Side-chain edits in a minibinder against a Winogradskyella DUF2059 domain-containing protein

A phenylalanine on one of the target's helices lay between two helices of the starting binder and touched both. The target was a DUF2059 domain-containing protein from Winogradskyella, possibly a single domain of it, and the binder had 93 residues. All structures and binding effects described here were computed rather than measured.

Target sequence: MKKLLALLLIVPFLSFGQVSEDEKKDIETYALKMCGCFNNILNELHPKAIKAINILATEGQQKMEQYITKVLQEESDAEQQAFMKSFQVMQEPAFGARIENCDTSSIQDKALKRRFDNPKTEAHKYLMNYLSSEDSCKVLKVFYDMGTSQN

Starting binder sequence: MKDLREFLKYFNESLEELAEESDDEEDKKILEEIYNGFEKMEEEGADEEEFEKFIDKAFKKIKGFKDPMVKHIAAMLLLGLYIALRILRIMKK

Predicted structure:
Amino acid sequence: MKKLLALLLIVPFLSFGQVSEDEKKDIETYALKMCGCFNNILNELHPKAIKAINILATEGQQKMEQYITKVLQEESDAEQQAFMKSFQVMQEPAFGARIENCDTSSIQDKALKRRFDNPKTEAHKYLMNYLSSEDSCKVLKVFYDMGTSQN
Amino acid sequence: MKDLREFLKYFNESLEELAEESDDEEDKKILEEIYNGFEKMEEEGADEEEFEKFIDKAFKKIKGFKDPMVKHIAAMLLLGLYIALRILRIMKK
């Protein structure tokens, strides 16, 4: 009885933070919904603006500036204006509100959401690993990385 | 910095909305520090180099956000502003 009770007290503490198979499915469902919603919003930006952001995230500031310089030297005035407009759109409150709506509309379980939002949890590690492996989530992963670490 | 003024207007509006919607008081404080810093620099006529330095500081501040969505939106706002500033500096050459 006393030994069994001690084991019962230890087991809950040791399993804290583990992710069940049902929770994994919910995290994956959230991720795919969020990535699809996010990509639809970003498709409204100029493709070269998205490319510049991806270069910054994967190749660093110097490579991004080389790319920006190329756009400003080689593209028409209309293309340059559309390129710059994308970064203005990103500043608008309506843009941020659409991203927030993607998040809220993708949540299946608020308690699980709070867990995987915490970078110290196994749920967060599972989410980040899934984002890295899922092709449709590459763009969202860039923003997750920028929000969680300085490039 | 006149060319950056319209970006800062929308940027500041977005930070205010994010702060109003946040449920975490520590996150609100960080957003207010960033907002007040940009507002002060705009009032004082800070140059592009001073804005870039403050953007770097703001990127470090947002790592402290508890709410990941607040962090991601703030990162997007700062990134857009940073890239716009780099473009404006390149265009002056």

That phenylalanine, target Phe87, met Phe7 on the binder's helix 1 and Ile83 and Ile87 on its helix 4. Helix 4 made most of the contacts, largely with nonpolar side chains. Each variant was built on the running best and compared with it. Edited residues always belong to the binder.

(1) Lys60Tyr was paired with Ile87Trp. Lys60, in helix 3, had no lasting contact, while Ile87 rested against target Ile68, Phe83, Met84 and Phe87. Predicted binding was essentially unchanged, and the starting design remained the running best. Tyr60 made no stable contact either. Trp87 kept target Met84 and traded the other partners for Leu72 and Gln81, suggesting that a large ring could find alternative packing.

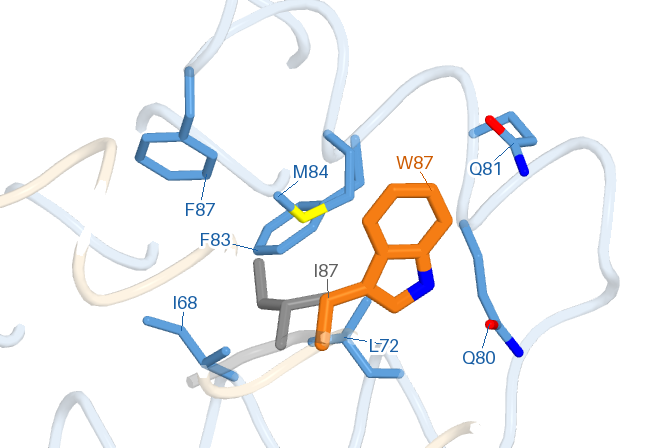
Ile87Trp near target Ile68, Leu72, Gln81, Phe83, Met84 and Phe87, with the old side chain gray, the new one orange and target residues blue. These views use one predicted model apiece and draw its polar contacts as dashes; the text counts only contacts that most of the models share.

(2) Met69Glu, Leu77Val and Ile90Val all fell in helix 4. Met69 had touched target Met34 and Asp103, Leu77 had contacted Gln91 and hydrogen-bonded to it through the backbone, and Ile90 had met Ile68 and Leu72. The set was predicted to impair binding and was discarded. Glu69 lay against target Glu100, Val77 lost the hydrogen bond, and Val90 exchanged Leu72 for Glu65 and Thr69. Placing one carboxylate beside another may have contributed.

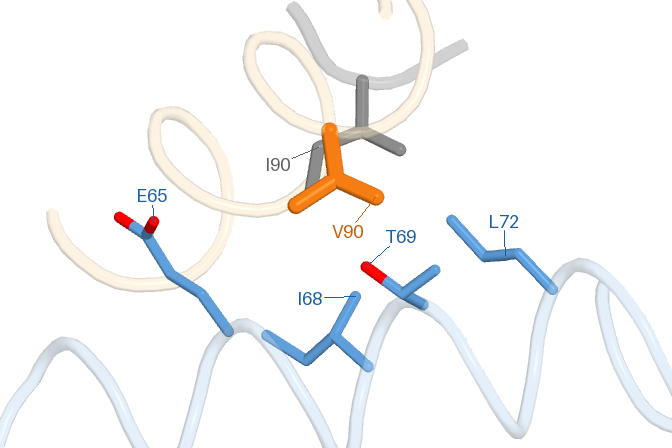
Ile90Val with target Glu65, Ile68, Thr69 and Leu72.

(3) Ile73Val and Gly80Asn altered the middle of helix 4, where Ile73 lay on target Ile99 and Glu100, and Gly80 grazed Phe87, Met90 and Gln91. Binding was predicted to be impaired, so neither was kept. Val73 only brushed its neighbors, whereas Asn80 pressed against the glycine's partners and hydrogen-bonded to the target Phe87 backbone. Lost packing at 73 or crowding at 80 could have outweighed that bond.

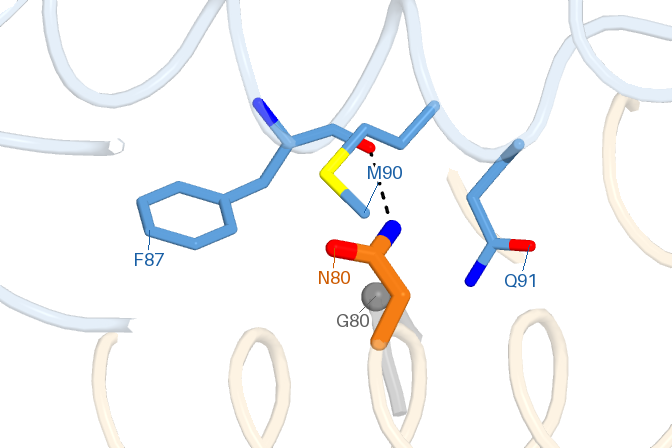
Gly80Asn with target Phe87, Met90 and Gln91.

(4) Ile87Leu came with Leu88Glu. Ile87 sat in the nonpolar patch around target Phe83 and Met84, while Leu88 had no regular partner on the target. The pair was predicted to impair binding severely and was dropped. No reliable bound arrangement emerged, so contacts could not explain the result. A charge at 88 might have disturbed the binder's own packing.

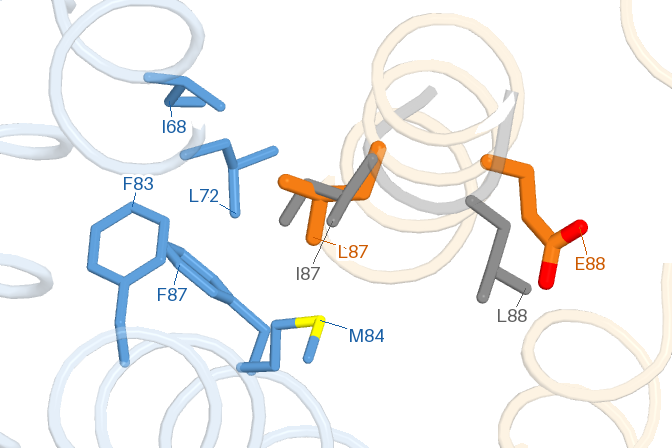
Ile87Leu and Leu88Glu with target Ile68, Leu72, Phe83, Met84 and Phe87.

(5) Lys2Ile and Lys61Leu replaced lysines in the N-terminal loop and helix 3, neither in sustained contact with the target. Together they were predicted to improve binding greatly, and this variant became the running best. Ile2 settled against target Met84, plausibly extending the nonpolar interface, and binder Ile73 gained target Gly96. Leu61 made no lasting contact but may have helped indirectly, so the gain could not be assigned to either edit.

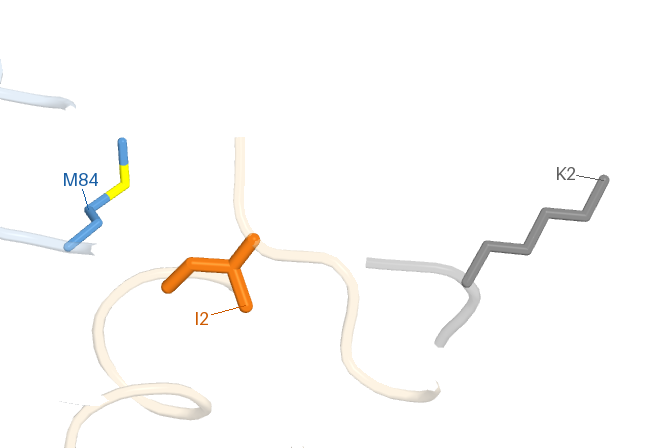
Lys2Ile beside target Met84, with the old binder laid onto the new pose.

(6) Phe7Met, Glu13Arg and Ile87Phe were combined. In helix 1, Phe7 had touched target Phe87, Gln88 and Gln91, and Glu13 had touched Pro93; Ile87 occupied its usual patch. These edits were predicted to impair binding and were not retained. Met7 held only target Gln88, Arg13 stayed on Pro93, and the new ring at 87 met just Leu72 and Met84. Positions 7 and 87 thus both let go of target Phe87. Since Trp87 had done so without evident penalty, the loss at 7 may have mattered.

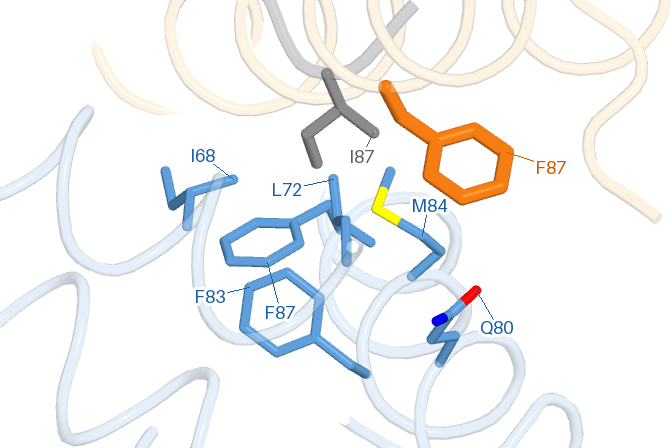
Ile87Phe with target Ile68, Leu72, Phe83, Met84 and Phe87.

(7) Glu13Ile was tested with Leu79Val. Glu13 bordered target Pro93, and Leu79, in helix 4, lay against Ile53, Phe143 and Met146. No appreciable change in binding was predicted, and the running best stood. Both new side chains kept the old partners, so a shorter nonpolar residue apparently sufficed at 79.

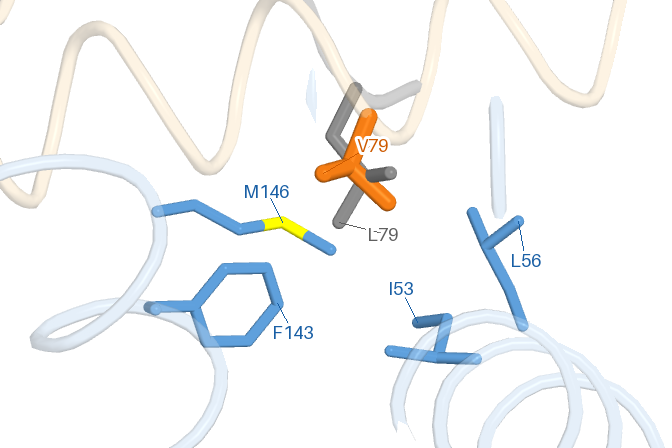
Leu79Val with target Ile53, Leu56, Phe143 and Met146.

(8) Val70Lys and Tyr82Phe both lay in helix 4. Val70 had no consistent contact, whereas Tyr82 touched target Leu56 and Gln61 and hydrogen-bonded to the latter. This variant, predicted to improve binding, became the running best. Lys70 formed a salt bridge with target Glu100, and binder Lys71 gained a hydrogen bond to the target Gly147 backbone. Phe82 stayed against Gln61 without the hydroxyl's bond. Charge pairing was a plausible source of the gain, though it was not isolated.

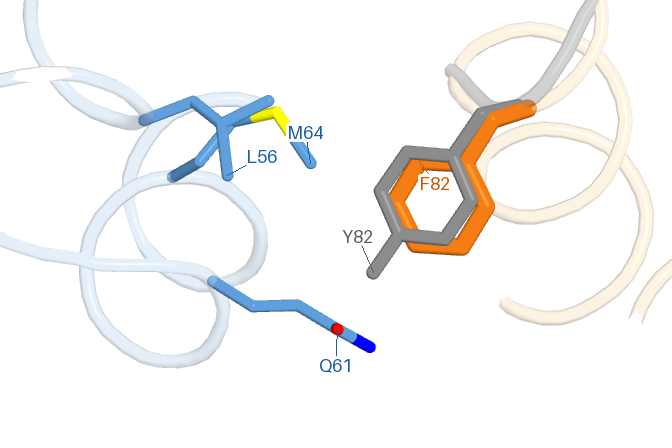
Tyr82Phe with target Leu56, Gln61 and Met64.

(9) Tyr10Thr and Glu20Asp in helix 1 accompanied Ala75Val in helix 4. Tyr10 had covered target Gln88, Gln91 and Glu92, Glu20 had no settled contact, and Ala75 had touched Met146. The combination was predicted to improve binding and was adopted as the running best. Thr10 gave up target Gln88, Asp20 remained unengaged, and Val75 added Phe143. Binder Met69 also gained target Phe38 and Ile99. Fuller nonpolar packing along helix 4 may have been responsible.

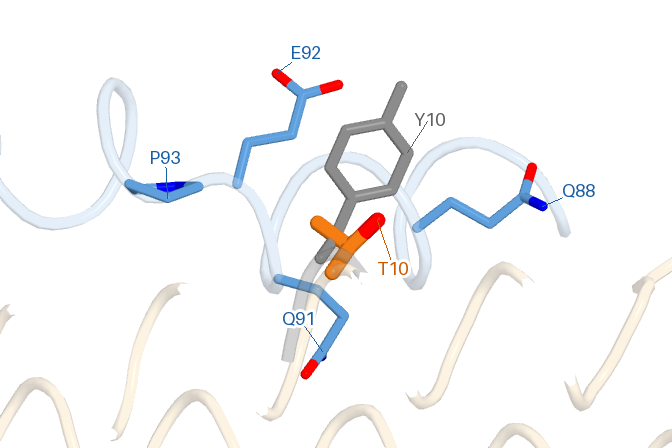
Tyr10Thr with target Gln88, Gln91, Glu92 and Pro93.

(10) Leu79Val, Gly80Ala and Leu81Glu changed consecutive residues of helix 4. Leu79 had rested on target Phe143 and Met146, Gly80 had skimmed Phe87, Met90 and Gln91, and Leu81 had just reached Gln91. Prediction indicated impaired binding, and the edits were set aside. Val79 kept its partners, Ala80 contacted target Met90 and Gln91, and Glu81 hydrogen-bonded to Gln91. Binder Met69, however, lost target Phe38 and Ile99. The earlier tolerance of Val79 pointed toward the other two edits.

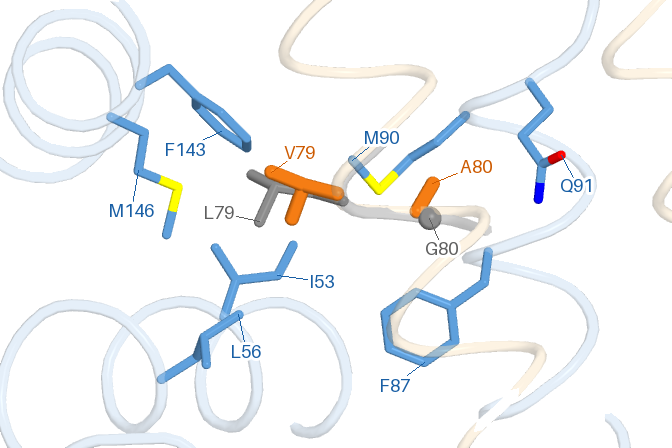
Leu79Val and Gly80Ala with target Ile53, Phe87, Met90, Gln91, Phe143 and Met146.

(11) Glu13Lys, Lys71Gln and Ile83Val were made together. Glu13 had lightly touched target Pro93, Lys71 had hydrogen-bonded to the Gly147 backbone, and Ile83 had met Ile53, Met64 and Phe87. Predicted binding stayed about level, leaving the running best in place. Lys13 lay on target Pro93, and Val83 lost only Ile53. Gln71 preserved the hydrogen bond, which suggested that it did not require a positive charge.

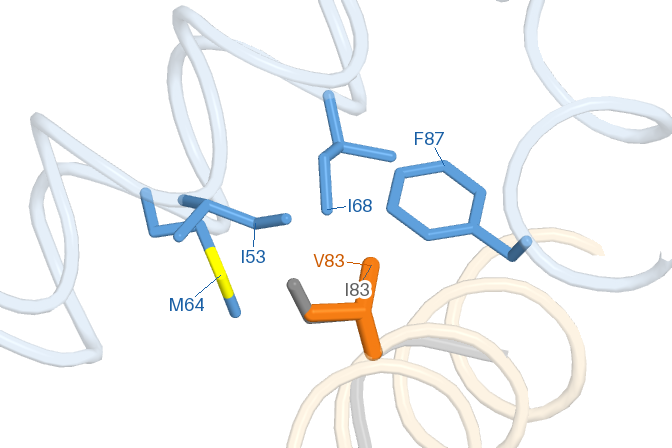
Ile83Val with target Ile53, Met64, Ile68 and Phe87.

(12) Leu81Glu was combined with Ala84Leu, a turn further along helix 4. Leu81 had been marginally in touch with target Gln91, and Ala84 had no persistent contact. The variant was predicted to impair binding sharply and was abandoned. Glu81 again hydrogen-bonded to target Gln91. Leu84 reached target Phe87 and Gln88, while binder Phe7 lost Phe87 and Gln91, so the added bulk may have displaced an existing contact.

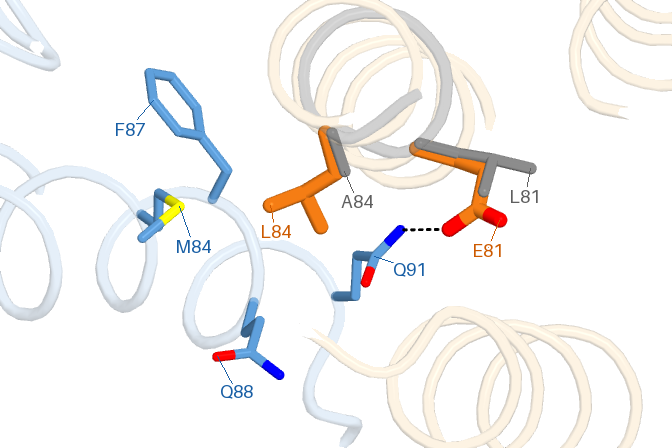
Ala84Leu and Leu81Glu with target Met84, Phe87, Gln88 and Gln91.

(13) Leu77Val and Ile87Pro replaced the residue whose backbone bonded to target Gln91 and the one lying on Ile68, Phe83, Met84 and Phe87. They were predicted to impair binding markedly and were not carried forward. Val77 again lost the hydrogen bond, Pro87 lost both target phenylalanines, and binder Ile2 moved from target Met84 to Lys85. Proline lacks an amide hydrogen and may have distorted helix 4.

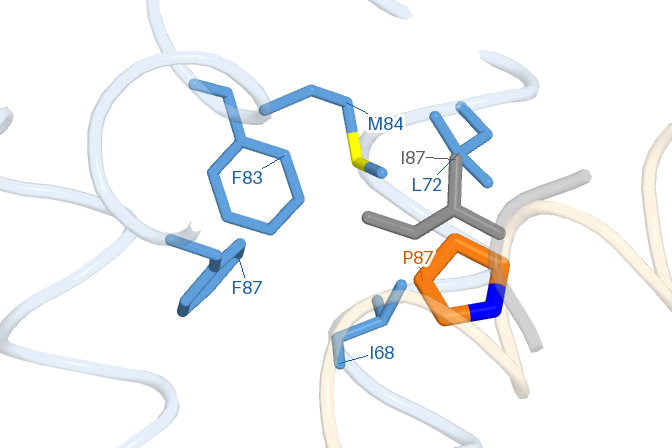
Ile87Pro with target Ile68, Leu72, Phe83, Met84 and Phe87.

(14) Gly80Ala and Leu81Glu were tested with Leu79 intact. Both original residues had only skirted target Gln91, and Gly80 also Phe87 and Met90. The pair was predicted to impair binding and was rejected, showing that a loss did not require Leu79Val. Ala80 packed against the glycine's neighbors and Glu81 bonded to target Gln91, but binder Phe7 lost that residue and Leu77 lost its hydrogen bond to it. Crowding at 80 or a charge at 81 may have unsettled this region.

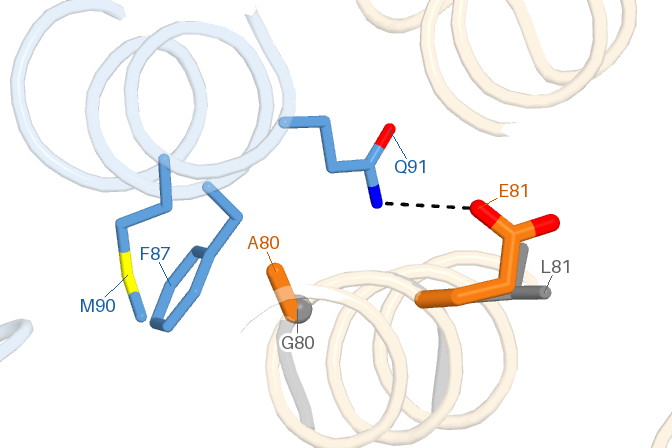
Gly80Ala and Leu81Glu with target Phe87, Met90 and Gln91.

(15) Lys70Asp and Lys71Asp reversed two charges early in helix 4, where Lys70 paired with target Glu100 and Lys71 bonded to the Gly147 backbone. Binding was predicted to be impaired, and the lysines were kept. Asp70 had no lasting contact, while Asp71 bonded to the target Thr148 backbone instead. The lost salt bridge and added negative charge near target Glu100 offered a likely explanation.

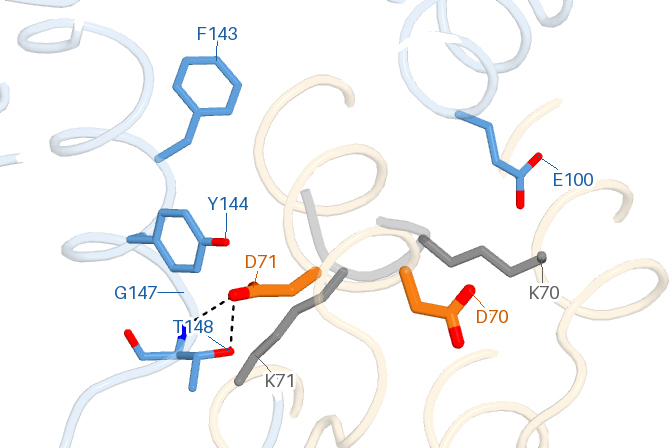
Lys71Asp and Lys70Asp with target Glu100, Phe143, Tyr144, Gly147 and Thr148.

(16) Glu17Phe, Pro68His and Ile83Val were applied together. Glu17, in helix 1, had grazed target Pro93; Pro68, at the start of helix 4, had touched Asp117; and Ile83 had met Ile53, Met64 and Phe87. The set was predicted to impair binding strongly and was discarded. Phe17 contacted target Ala97, His68 stayed on Asp117, and Val83 again lost Ile53. These modest shifts did not explain the result. Val83 had been tolerated earlier, making the other edits likelier causes.

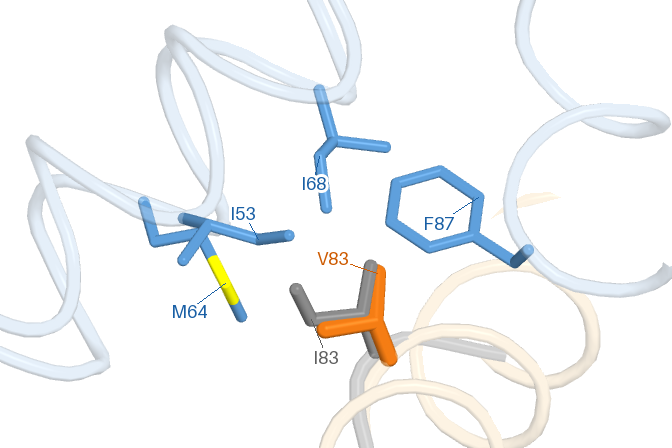
Ile83Val with target Ile53, Met64, Ile68 and Phe87.

Variant 9 was the best design overall, carrying Lys2Ile, Tyr10Thr, Glu20Asp, Lys61Leu, Val70Lys, Ala75Val and Tyr82Phe. It was predicted to bind far better than the starting design, with a confidently modelled interface.

Final binder sequence: MIDLREFLKTFNESLEELADESDDEEDKKILEEIYNGFEKMEEEGADEEEFEKFIDKAFKLIKGFKDPMKKHIAVMLLLGLFIALRILRIMKK

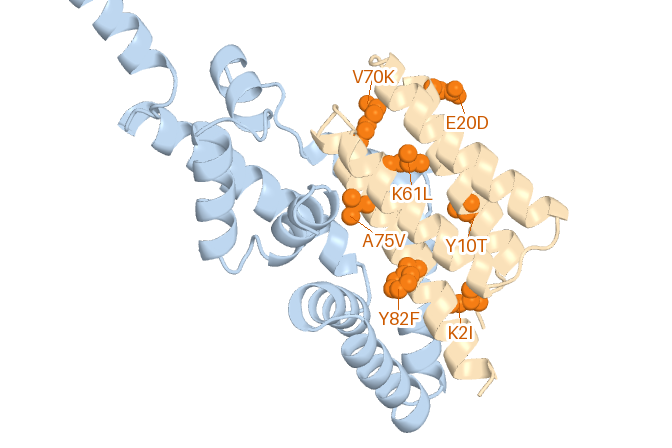
The final complex, with the target pale blue, the binder pale orange and side chains that differ from the start as orange spheres.

The predictions favored a largely nonpolar face on binder helix 4. Met69, Ile73, Val75, Met76 and Leu79 covered the region of target Phe38, Ile99, Phe143 and Met146, while Ile83, Ile87 and Ile90 covered Met64, Ile68, Leu72, Met84 and Phe87. Ile2 beside target Met84 and an aromatic Phe7 against target Phe87 extended this surface. The favored polar contacts were Lys70 with target Glu100, a hydrogen-bond donor at 71 for the target Gly147 backbone, and the Leu77 backbone with target Gln91. Binder Arg86, never edited, paired with target Glu65.

Position 13 appeared permissive, and valine could be tolerated at 79 or 83. The predictions disfavored variants with acidic residues at 69, 70, 81 or 88, larger side chains at Gly80 or Ala84, valine at 73 or 77, or proline at 87. Because edits always came in groups, these preferences remained inferences. Overall, the predictions favored adding nonpolar packing and complementary charge while preserving the existing fit around target Phe87 and Gln91.